User: The target is a winged helix-turn-helix DNA-binding protein from Bacteroidales, possibly just one domain of it.

Target sequence: MNYNANVGNDVGNDMNDREMQLINLIRKEPKITAKDIANILNLSKRQCERIIADLKNKGMLSRRGTNRTGYWKVEDL

Starting antibody Fv, with heavy (HC) and light (LC) chains each numbered sequentially: VH: QVQLQESGPGLVAPSQSLSITCTVSGFSLTNRSVNWVRQPPGKGLEWLGMILNGGYKEYNSALKSRLSISKDNSKSQVFLKMNSLHTDDTARYYCARERRQSLAYWGQGTTLTVSS VL: DIVLTQSPASLSASVGETVTITCRASGNLYEILAWYQQKQGKSPQLLVYYADELEDGVPSRFSGSGSGTQYSLKINSLQPEDFGSYYCQHIEGLTVTFGGGTKLEIK

In silico complex, binder last:
């Protein structure tokens, strides 16, 4: 069984549909919390944290500002 | 070197459709998004829409019913289609690439005139 | 939806003067604001990103500043090549919004 390599009809080679939805929310409200993201997207806390971690590892998402009061930035799309 | 270049029909009659091609080089459409922007003569810049690396599209809500963006990754081409043209659609049309949440790379633009 | 209002709409100034162009937003931009220069008949060129970061190759007489809903582009010691139009721009989510533009004419 091959991994699901063909996500080309969804958001990006780098992003699946959930990742795109999360990116869109963050760029609309940079201070949105992971909790609010999870609620809006109907995801568990763990699913949301995993998506965020994956996007950070891809260099597509970063935290700006102070450690506790910062906001998100979407890096180069 | 990142480059974008637009090509289109130049002159089109009202009520017909526009099709413009953006050919890119120096980056892959599987890795980066492309935006479309237009500028009527003597007026400001108006964002039309964009297509993400995976094919997701976002459009200017005011124009969404008439716009369609698509691409061919293997040809490094992005396509803008606009239906039901009227003279207000006369403008220079640009494609552009985002960097650092700004449009850092622009094509030279192609002029569309909508006239009987 | 974020609306960007630029002022002034047009401006005349002499070579050597310092000018300031402003961009006011209807909501917080979180310093995600770019400035572009567009010379007659040419494509826009990025000057400033993230409100105050100068794009490579842009002369240091250009500077951006601001936060929240108020942003400015300052051009020190105007040169003849600075004449043209200037636009601010923000991205909200995937949506791009431009200001209405400021036309800078050199006396």
């Amino acid at each position: 069984m091959n991994y699901n390599a063909n996500v080309g009809n969804d958001v990006g080679n780098d992003m699946n549909d959930r990742e795109m939805q999360l990116i869109n929310l963050i760029r609309k409200e940079p201070k949105i919390t992971a909790k609010d993201i999870a609620n809006i997207l109907n995801l568990s806390k763990r699913q949301c944290e995993r998506i965020i971690a994956d996007l950070k590892n891809k260099g597509m998402l970063s935290r700006r500002g102070t450690n506790r009061t910062g906001y998100w930035k979407v890096e180069d799309l | 070197q990142v480059q974008l270049q637009e090509s289109g029909p130049g002159l089109v009659a009202p009520s017909q459709s526009l099709s413009i091609t953006c050919t890119v080089s120096g980056f892959s459409l599987t890795n980066r998004s492309v935006n479309w922007v237009r500028q009527p003569p003597g007026k400001g810049l108006e964002w039309l829409g964009m297509i993400l690396n995976g094919g997701y599209k976002e459009y200017n809500s005011a124009l969404k019913s008439r716009l369609s963006i698509s691409k061919d990754n293997s040809k490094s081409q992005v396509f803008l289609k606009m239906n039901s043209l009227h003279t207000d659609d006369t403008a220079r049309y640009y494609c552009a690439r985002e960097r650092r949440q700004s449009l850092a790379y622009w094509g030279q633009g192609t002029t569309l005139t909508v006239s009987s | 939806d974020i609306v960007l209002t630029q002022s002034p709409a047009s401006l005349s100034a002499s070579v050597g003067e310092t000018v300031t162009i402003t961009c006011r937003a209807s909501g917080n931009l979180y310093e995600i604001l770019a400035w572009y220069q567009q010379k007659q008949g040419k494509s826009p060129q990025l000057l400033v990103y993230y409100a105050d970061e100068l794009e490579d190759g842009v002369p240091s007489r250009f500077s951006g500043s601001g936060s929240g809903t108020q942003y400015s582009l300052k051009i020190n010691s105007l040169q003849p090549e600075d004449f043209g139009s200037y636009y601010c721009q923000h991205i909200e989510g995937l949506t791009v919004t431009f200001g209405g533009g400021t036309k800078l004419e050199i006396k």

Model: The structures and binding outcomes here all come from prediction rather than measurement.

User: Is complex formation favoured or disfavoured by LC L94D?

Model: Disfavoured, in the prediction. The change puts a charge in place of a hydrophobic side chain in CDR-L3. Neither version settles into a reliable pose, so contacts cannot explain the drop. The starting design remains the template.

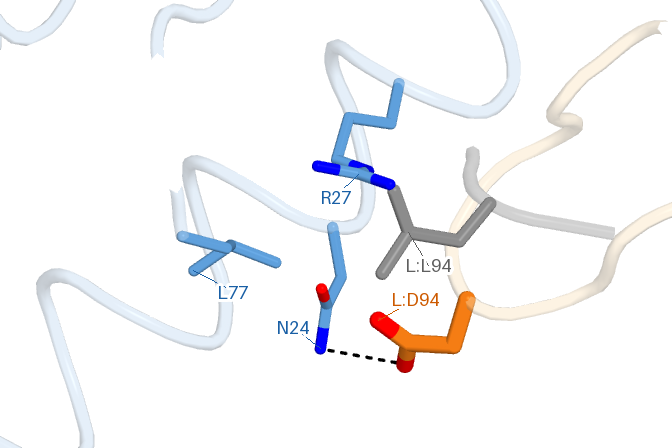
LC L94D near target Asn24, Arg27 and Leu77, with the old side chain grey, the new one orange and target residues blue. Here and below, any dashes link polar atoms that lie close in one sampled model; some don't hold up in repeat predictions, and the text doesn't count them.

User: Does LC G93D, next door, undermine the template?

Model: Yes, predicted binding is worse. Aspartate adds charge and restricts the backbone more than glycine, but with no dependable pose for either design, the cause is unclear. Gly93 stays.

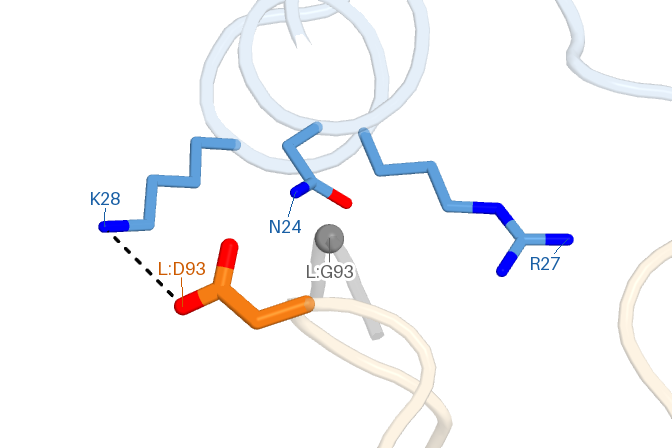
LC G93D with target Asn24, Arg27 and Lys28.

User: HC G55K/R99Y: keep or toss, binding-wise?

Model: Keep; predicted binding improves greatly, and a defined pose appears. HC Lys55 in CDR-H2 forms a salt bridge with Asp17 on a target helix. HC Tyr99 in CDR-H3 packs against Glu75 and Asp76 in the target's C-terminal tail. Charge pairing and a broad ring surface could both help, though the changes arrive together and neither can take sole credit. This becomes the template.

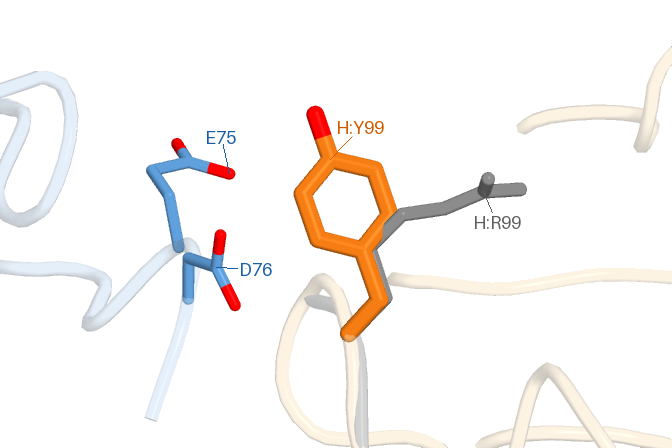
HC R99Y with target Glu75 and Asp76, the old binder laid onto the new pose.

User: Is complex formation favoured or disfavoured by HC Y56G/Y99R?

Model: Strongly disfavoured, as modelled. HC Tyr56 in CDR-H2 hydrogen-bonds to target Asp17 and packs against Met20, whereas glycine only grazes Met20. Arg99 hardly reaches Glu75 and Asp76, despite its opposite charge. The pose shifts: HC Gln101 now meets target Arg27, but HC Asn31 loses contacts from Asn13 to Met15. Giving up both rings probably costs too much packing, so the tyrosines stay.

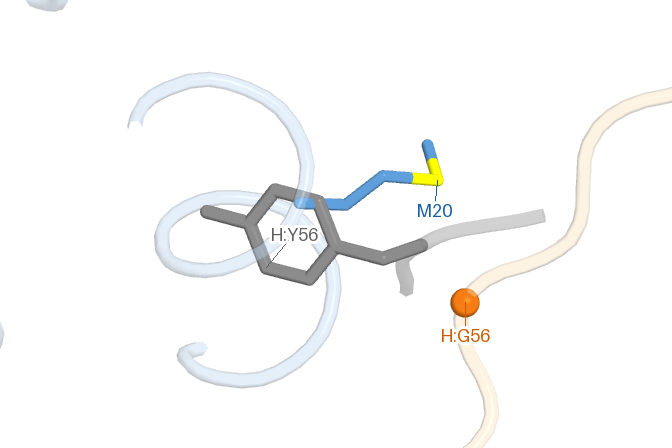
HC Y56G with target Met20, the old binder laid onto the new pose.

User: Does HC R32N undermine what the template does well?

Model: Yes, severely, according to the prediction. HC Arg32 in CDR-H1 forms salt bridges with target Asp10 and Asp76, linking loops far apart in sequence. With the shorter, neutral asparagine, no reliable pose remains. That suggests the arginine anchors the complex.

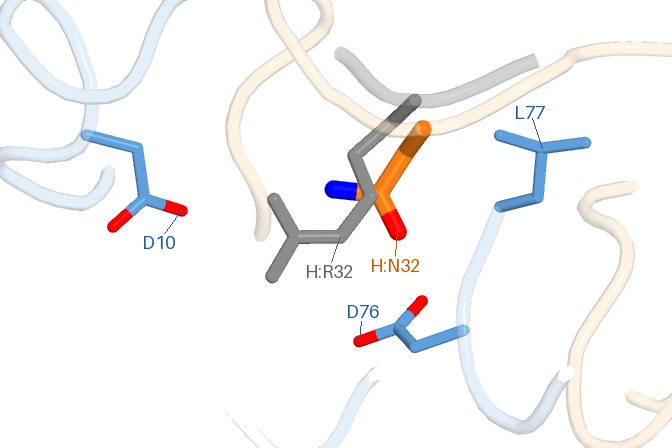
HC R32N with target Asp10, Asp76 and Leu77, the variant laid onto the earlier design's pose.

User: HC F27K with LC Y30L: keep or toss?

Model: Toss; computed binding is far worse. HC Phe27 in CDR-H1 has no steady target contact, and lysine there gains a salt bridge with Asp76. However, LC Tyr30 in CDR-L1 packs against target Pro30 and Lys31 and hydrogen-bonds through its backbone to Lys73, while leucine only brushes Lys28, Glu29 and Pro30.

The pose shifts, HC Ser33 loses its backbone bond to target Leu77, and HC Gln101 trades Val74 for Arg27. The new salt bridge apparently cannot offset the losses, though either change could be responsible.

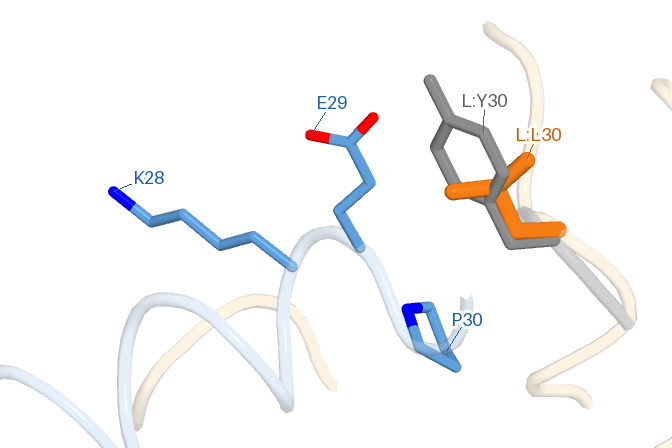
LC Y30L with target Lys28, Glu29 and Pro30, the old binder laid onto the new pose.

User: Does HC R32P/S33Y favour or disfavour the complex?

Model: The prediction disfavours it. Proline gives up the salt bridges of HC Arg32 and scarcely touches target Leu77. HC Tyr33 packs against Arg27 and Leu77, but the serine's hydrogen bonds to the Leu77 backbone are gone. As the pose shifts, HC Asn31 picks up Leu77, while HC Lys55 and Tyr56 lose their bonds to Asp17. Added bulk seems a poor substitute for these polar links.

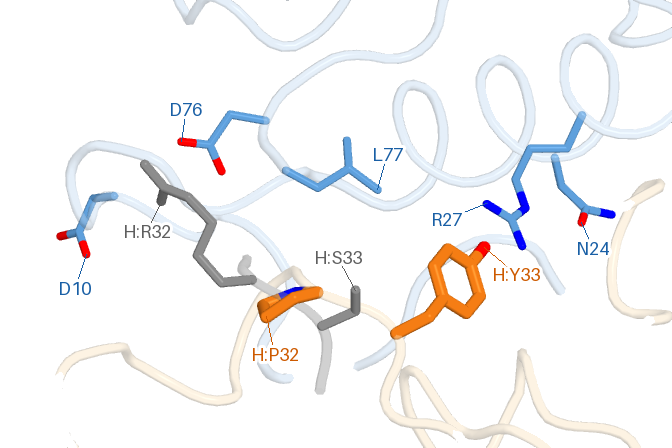
HC R32P/S33Y with target Asp10, Asn24, Arg27, Asp76 and Leu77.

User: Does HC Y99K with LC I91Y undermine the template?

Model: Yes, expected binding falls. HC Lys99, like arginine earlier, makes only glancing contact with target Glu75 and Asp76. At LC 91 in CDR-L3, tyrosine does no more than isoleucine, just grazing Arg27. CDR-H1 also rearranges, with HC Ser28 and Thr30 gaining contacts around target Asp10 to Asn13 as HC Asn31 lets go of Asp14 and Met15. Lost packing at HC 99 is a plausible cause, but this step does not isolate it.

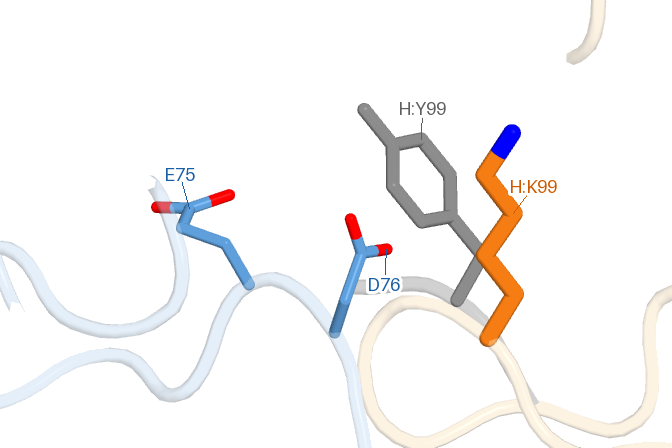
HC Y99K with target Glu75 and Asp76.

User: HC R32D: keep or toss?

Model: Toss; predicted binding worsens sharply, and the pose is no longer reliable. A negative charge replaces the arginine that pairs with target Asp10 and Asp76. Repulsion may contribute, but neutral asparagine also loses the pose, so removing the long, positive side chain may be enough.

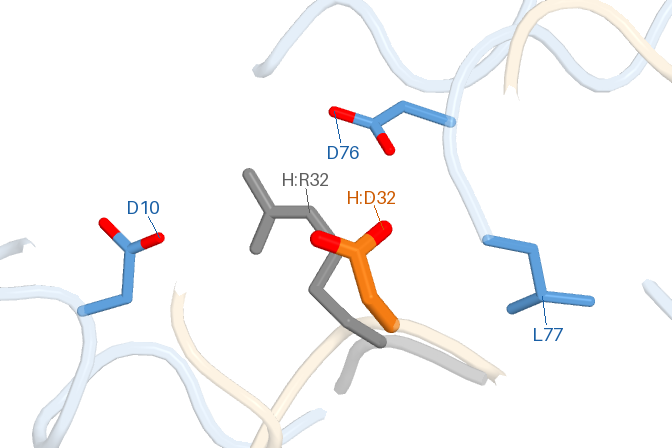
HC R32D with target Asp10, Asp76 and Leu77, the variant laid onto the earlier design's pose.

User: Is complex formation favoured or disfavoured by HC Y99H?

Model: Disfavoured, by the prediction. Histidine hydrogen-bonds to target Asp76 but lacks tyrosine's packing against Glu75 and Asp76. LC Tyr50 gains a bond to the Val74 backbone, while HC Asn31 again loses Asp14 and Met15. Because this change is made alone, it gives firmer grounds to infer that the larger ring matters here, even beside acidic residues.

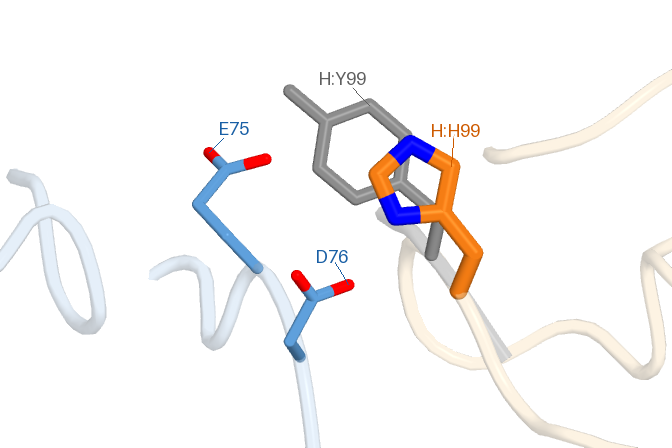
HC Y99H with target Glu75 and Asp76.

User: Does LC E92R undermine what the template does well?

Model: No, it builds on it, with better predicted binding. LC Glu92 in CDR-L3 barely reaches Arg27 and Lys28 on the target helix, whereas arginine packs against Lys28. Charge alone would suggest the opposite outcome, but the glutamate forms no salt bridge, and arginine's longer side chain probably supplies useful contact surface. HC Asn31 gives up its bond to the Met15 backbone without cancelling the gain. The template now carries LC Arg92.

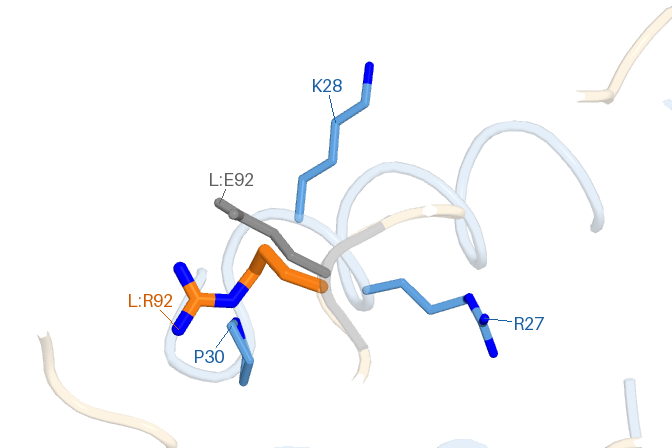
LC E92R with target Arg27, Lys28 and Pro30.

User: HC N31G/R100G: keep or toss?

Model: Toss; modelled binding worsens. HC Asn31 in CDR-H1 hydrogen-bonds with target Asn13 and packs against Asn13 and Met20, while glycine only skims Asn13, Met15 and Leu77. In CDR-H3, HC Gly100 preserves the backbone bond to Glu75 but loses arginine's salt bridge to it. Both side chains look useful, though their shares cannot be separated.

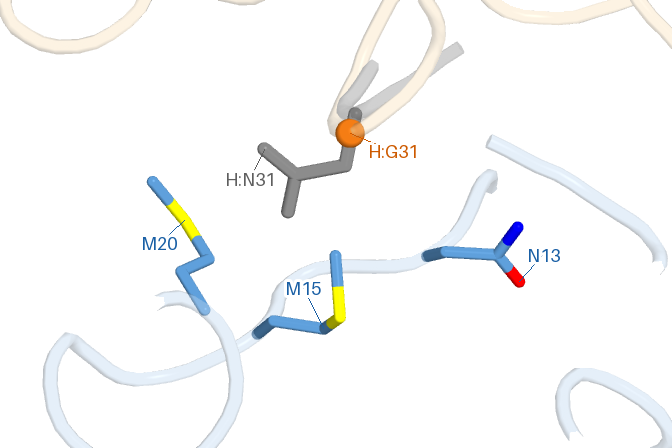
HC N31G with target Asn13, Met15 and Met20.

User: Is the complex favoured or disfavoured by LC Y50F?

Model: Neither; predicted binding is about the same. LC Tyr50 in CDR-L2 packs against target Lys73 and hydrogen-bonds to Glu75 and the Val74 backbone. Phenylalanine loses those bonds but packs against both Lys73 and Arg64 on the target's strands. Elsewhere, HC Asn31 regains its Met15 bond, and HC Arg100 packs against Glu75 while coming close to the like-charged Arg64. The hydroxyl seems dispensable, or its loss is compensated. The template keeps tyrosine.

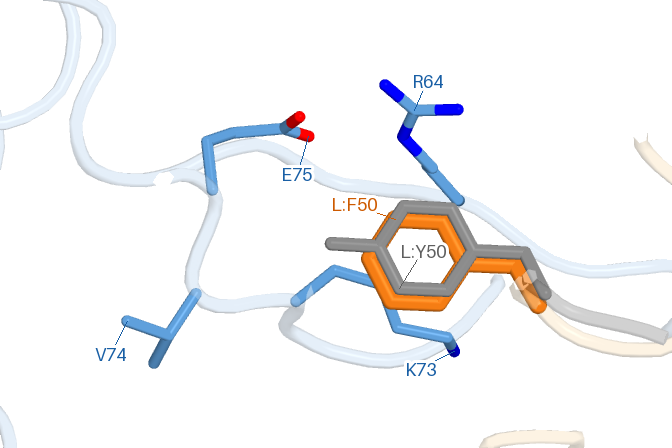
LC Y50F with target Arg64, Lys73, Val74 and Glu75.

User: Does HC R32H undermine the template?

Model: Yes, computed binding drops. In this template, HC Arg32 bridges target Asp10 and Asp76 and packs against Gly12, Asn13 and Asp76. Histidine manages only a hydrogen bond to Asp76, and the pose shifts. Being shorter and mostly neutral, it probably cannot hold both aspartates, which fits the other replacements here.

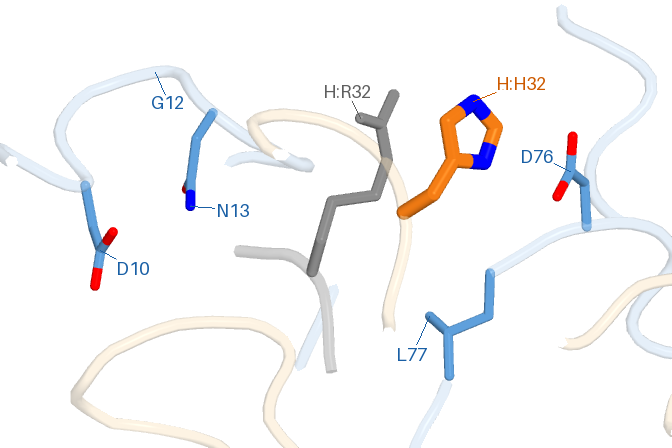
HC R32H with target Asp10, Gly12, Asn13, Asp76 and Leu77.

User: HC R100Y/Q101W: keep or toss?

Model: Toss; predicted binding is worse, and the antibody adopts a different pose. In the template, HC Arg100 holds target Glu75 by a salt bridge and a backbone bond, while HC Gln101 packs against Val74 and bonds to its backbone. Tyr100 instead rests on Asn24. Trp101 bonds to the Gln21 backbone and packs against Gln21, Leu25, Ile40 and Leu41. This new, more hydrophobic contact apparently does not repay losing the grip on the tail.

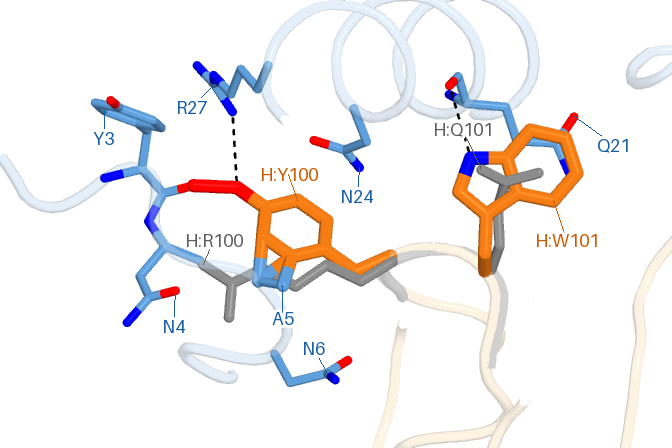
HC R100Y/Q101W with target Tyr3 to Asn6, Gln21, Asn24 and Arg27, the old binder laid onto the new pose.

User: Which design is best overall?

Model: The template carrying HC G55K/R99Y and LC E92R. Its predicted binding is far better than the starting design's, though confidence in the modelled interface is only moderate.

Final sequence: VH: QVQLQESGPGLVAPSQSLSITCTVSGFSLTNRSVNWVRQPPGKGLEWLGMILNGKYKEYNSALKSRLSISKDNSKSQVFLKMNSLHTDDTARYYCAREYRQSLAYWGQGTTLTVSS VL: DIVLTQSPASLSASVGETVTITCRASGNLYEILAWYQQKQGKSPQLLVYYADELEDGVPSRFSGSGSGTQYSLKINSLQPEDFGSYYCQHIRGLTVTFGGGTKLEIK

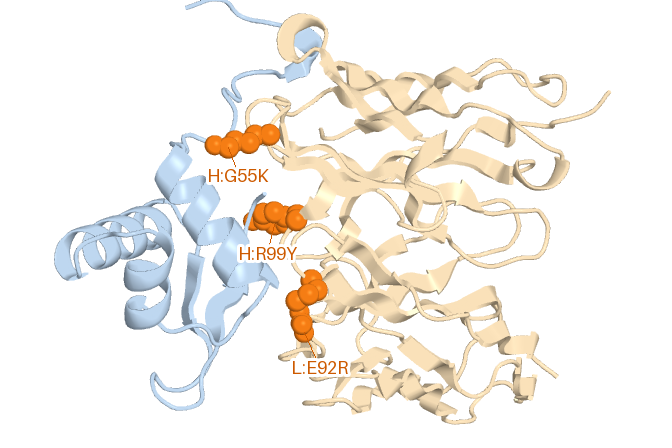
The final complex, with the target pale blue, the binder pale orange and side chains that differ from the start as orange spheres.

User: What does this target want from a binder?

Model: The predictions favour positive side chains placed to reach its acidic residues. The best supported is HC Arg32, spanning target Asp10 and Asp76. HC Lys55 pairs with Asp17, HC Arg97 with Asp76 and HC Arg100 with Glu75. In return, LC Glu31, Asp52 and Glu53 meet target Arg64, and HC Glu98 meets Arg27, although these acidic positions are untested.

They also favour packing: tyrosine at HC 99 against Glu75 and Asp76, a long arginine at LC 92 against Lys28, and either tyrosine or phenylalanine at LC 50 against Lys73. HC Tyr56 on Met20 and LC Tyr30 on Pro30 and Lys31 look worth retaining, as do the hydrogen bonds from HC Asn31, Ser33 and Gln101 to Asn13, Leu77 and Val74, though all are tested only in paired changes.

The models argue against replacing HC Arg32, putting aspartate at LC 93 or 94, or crowding HC 100 and 101 with aromatics together. They also caution against choosing by charge alone, since at HC 99 and LC 92 the preferred side chain is the one that packs.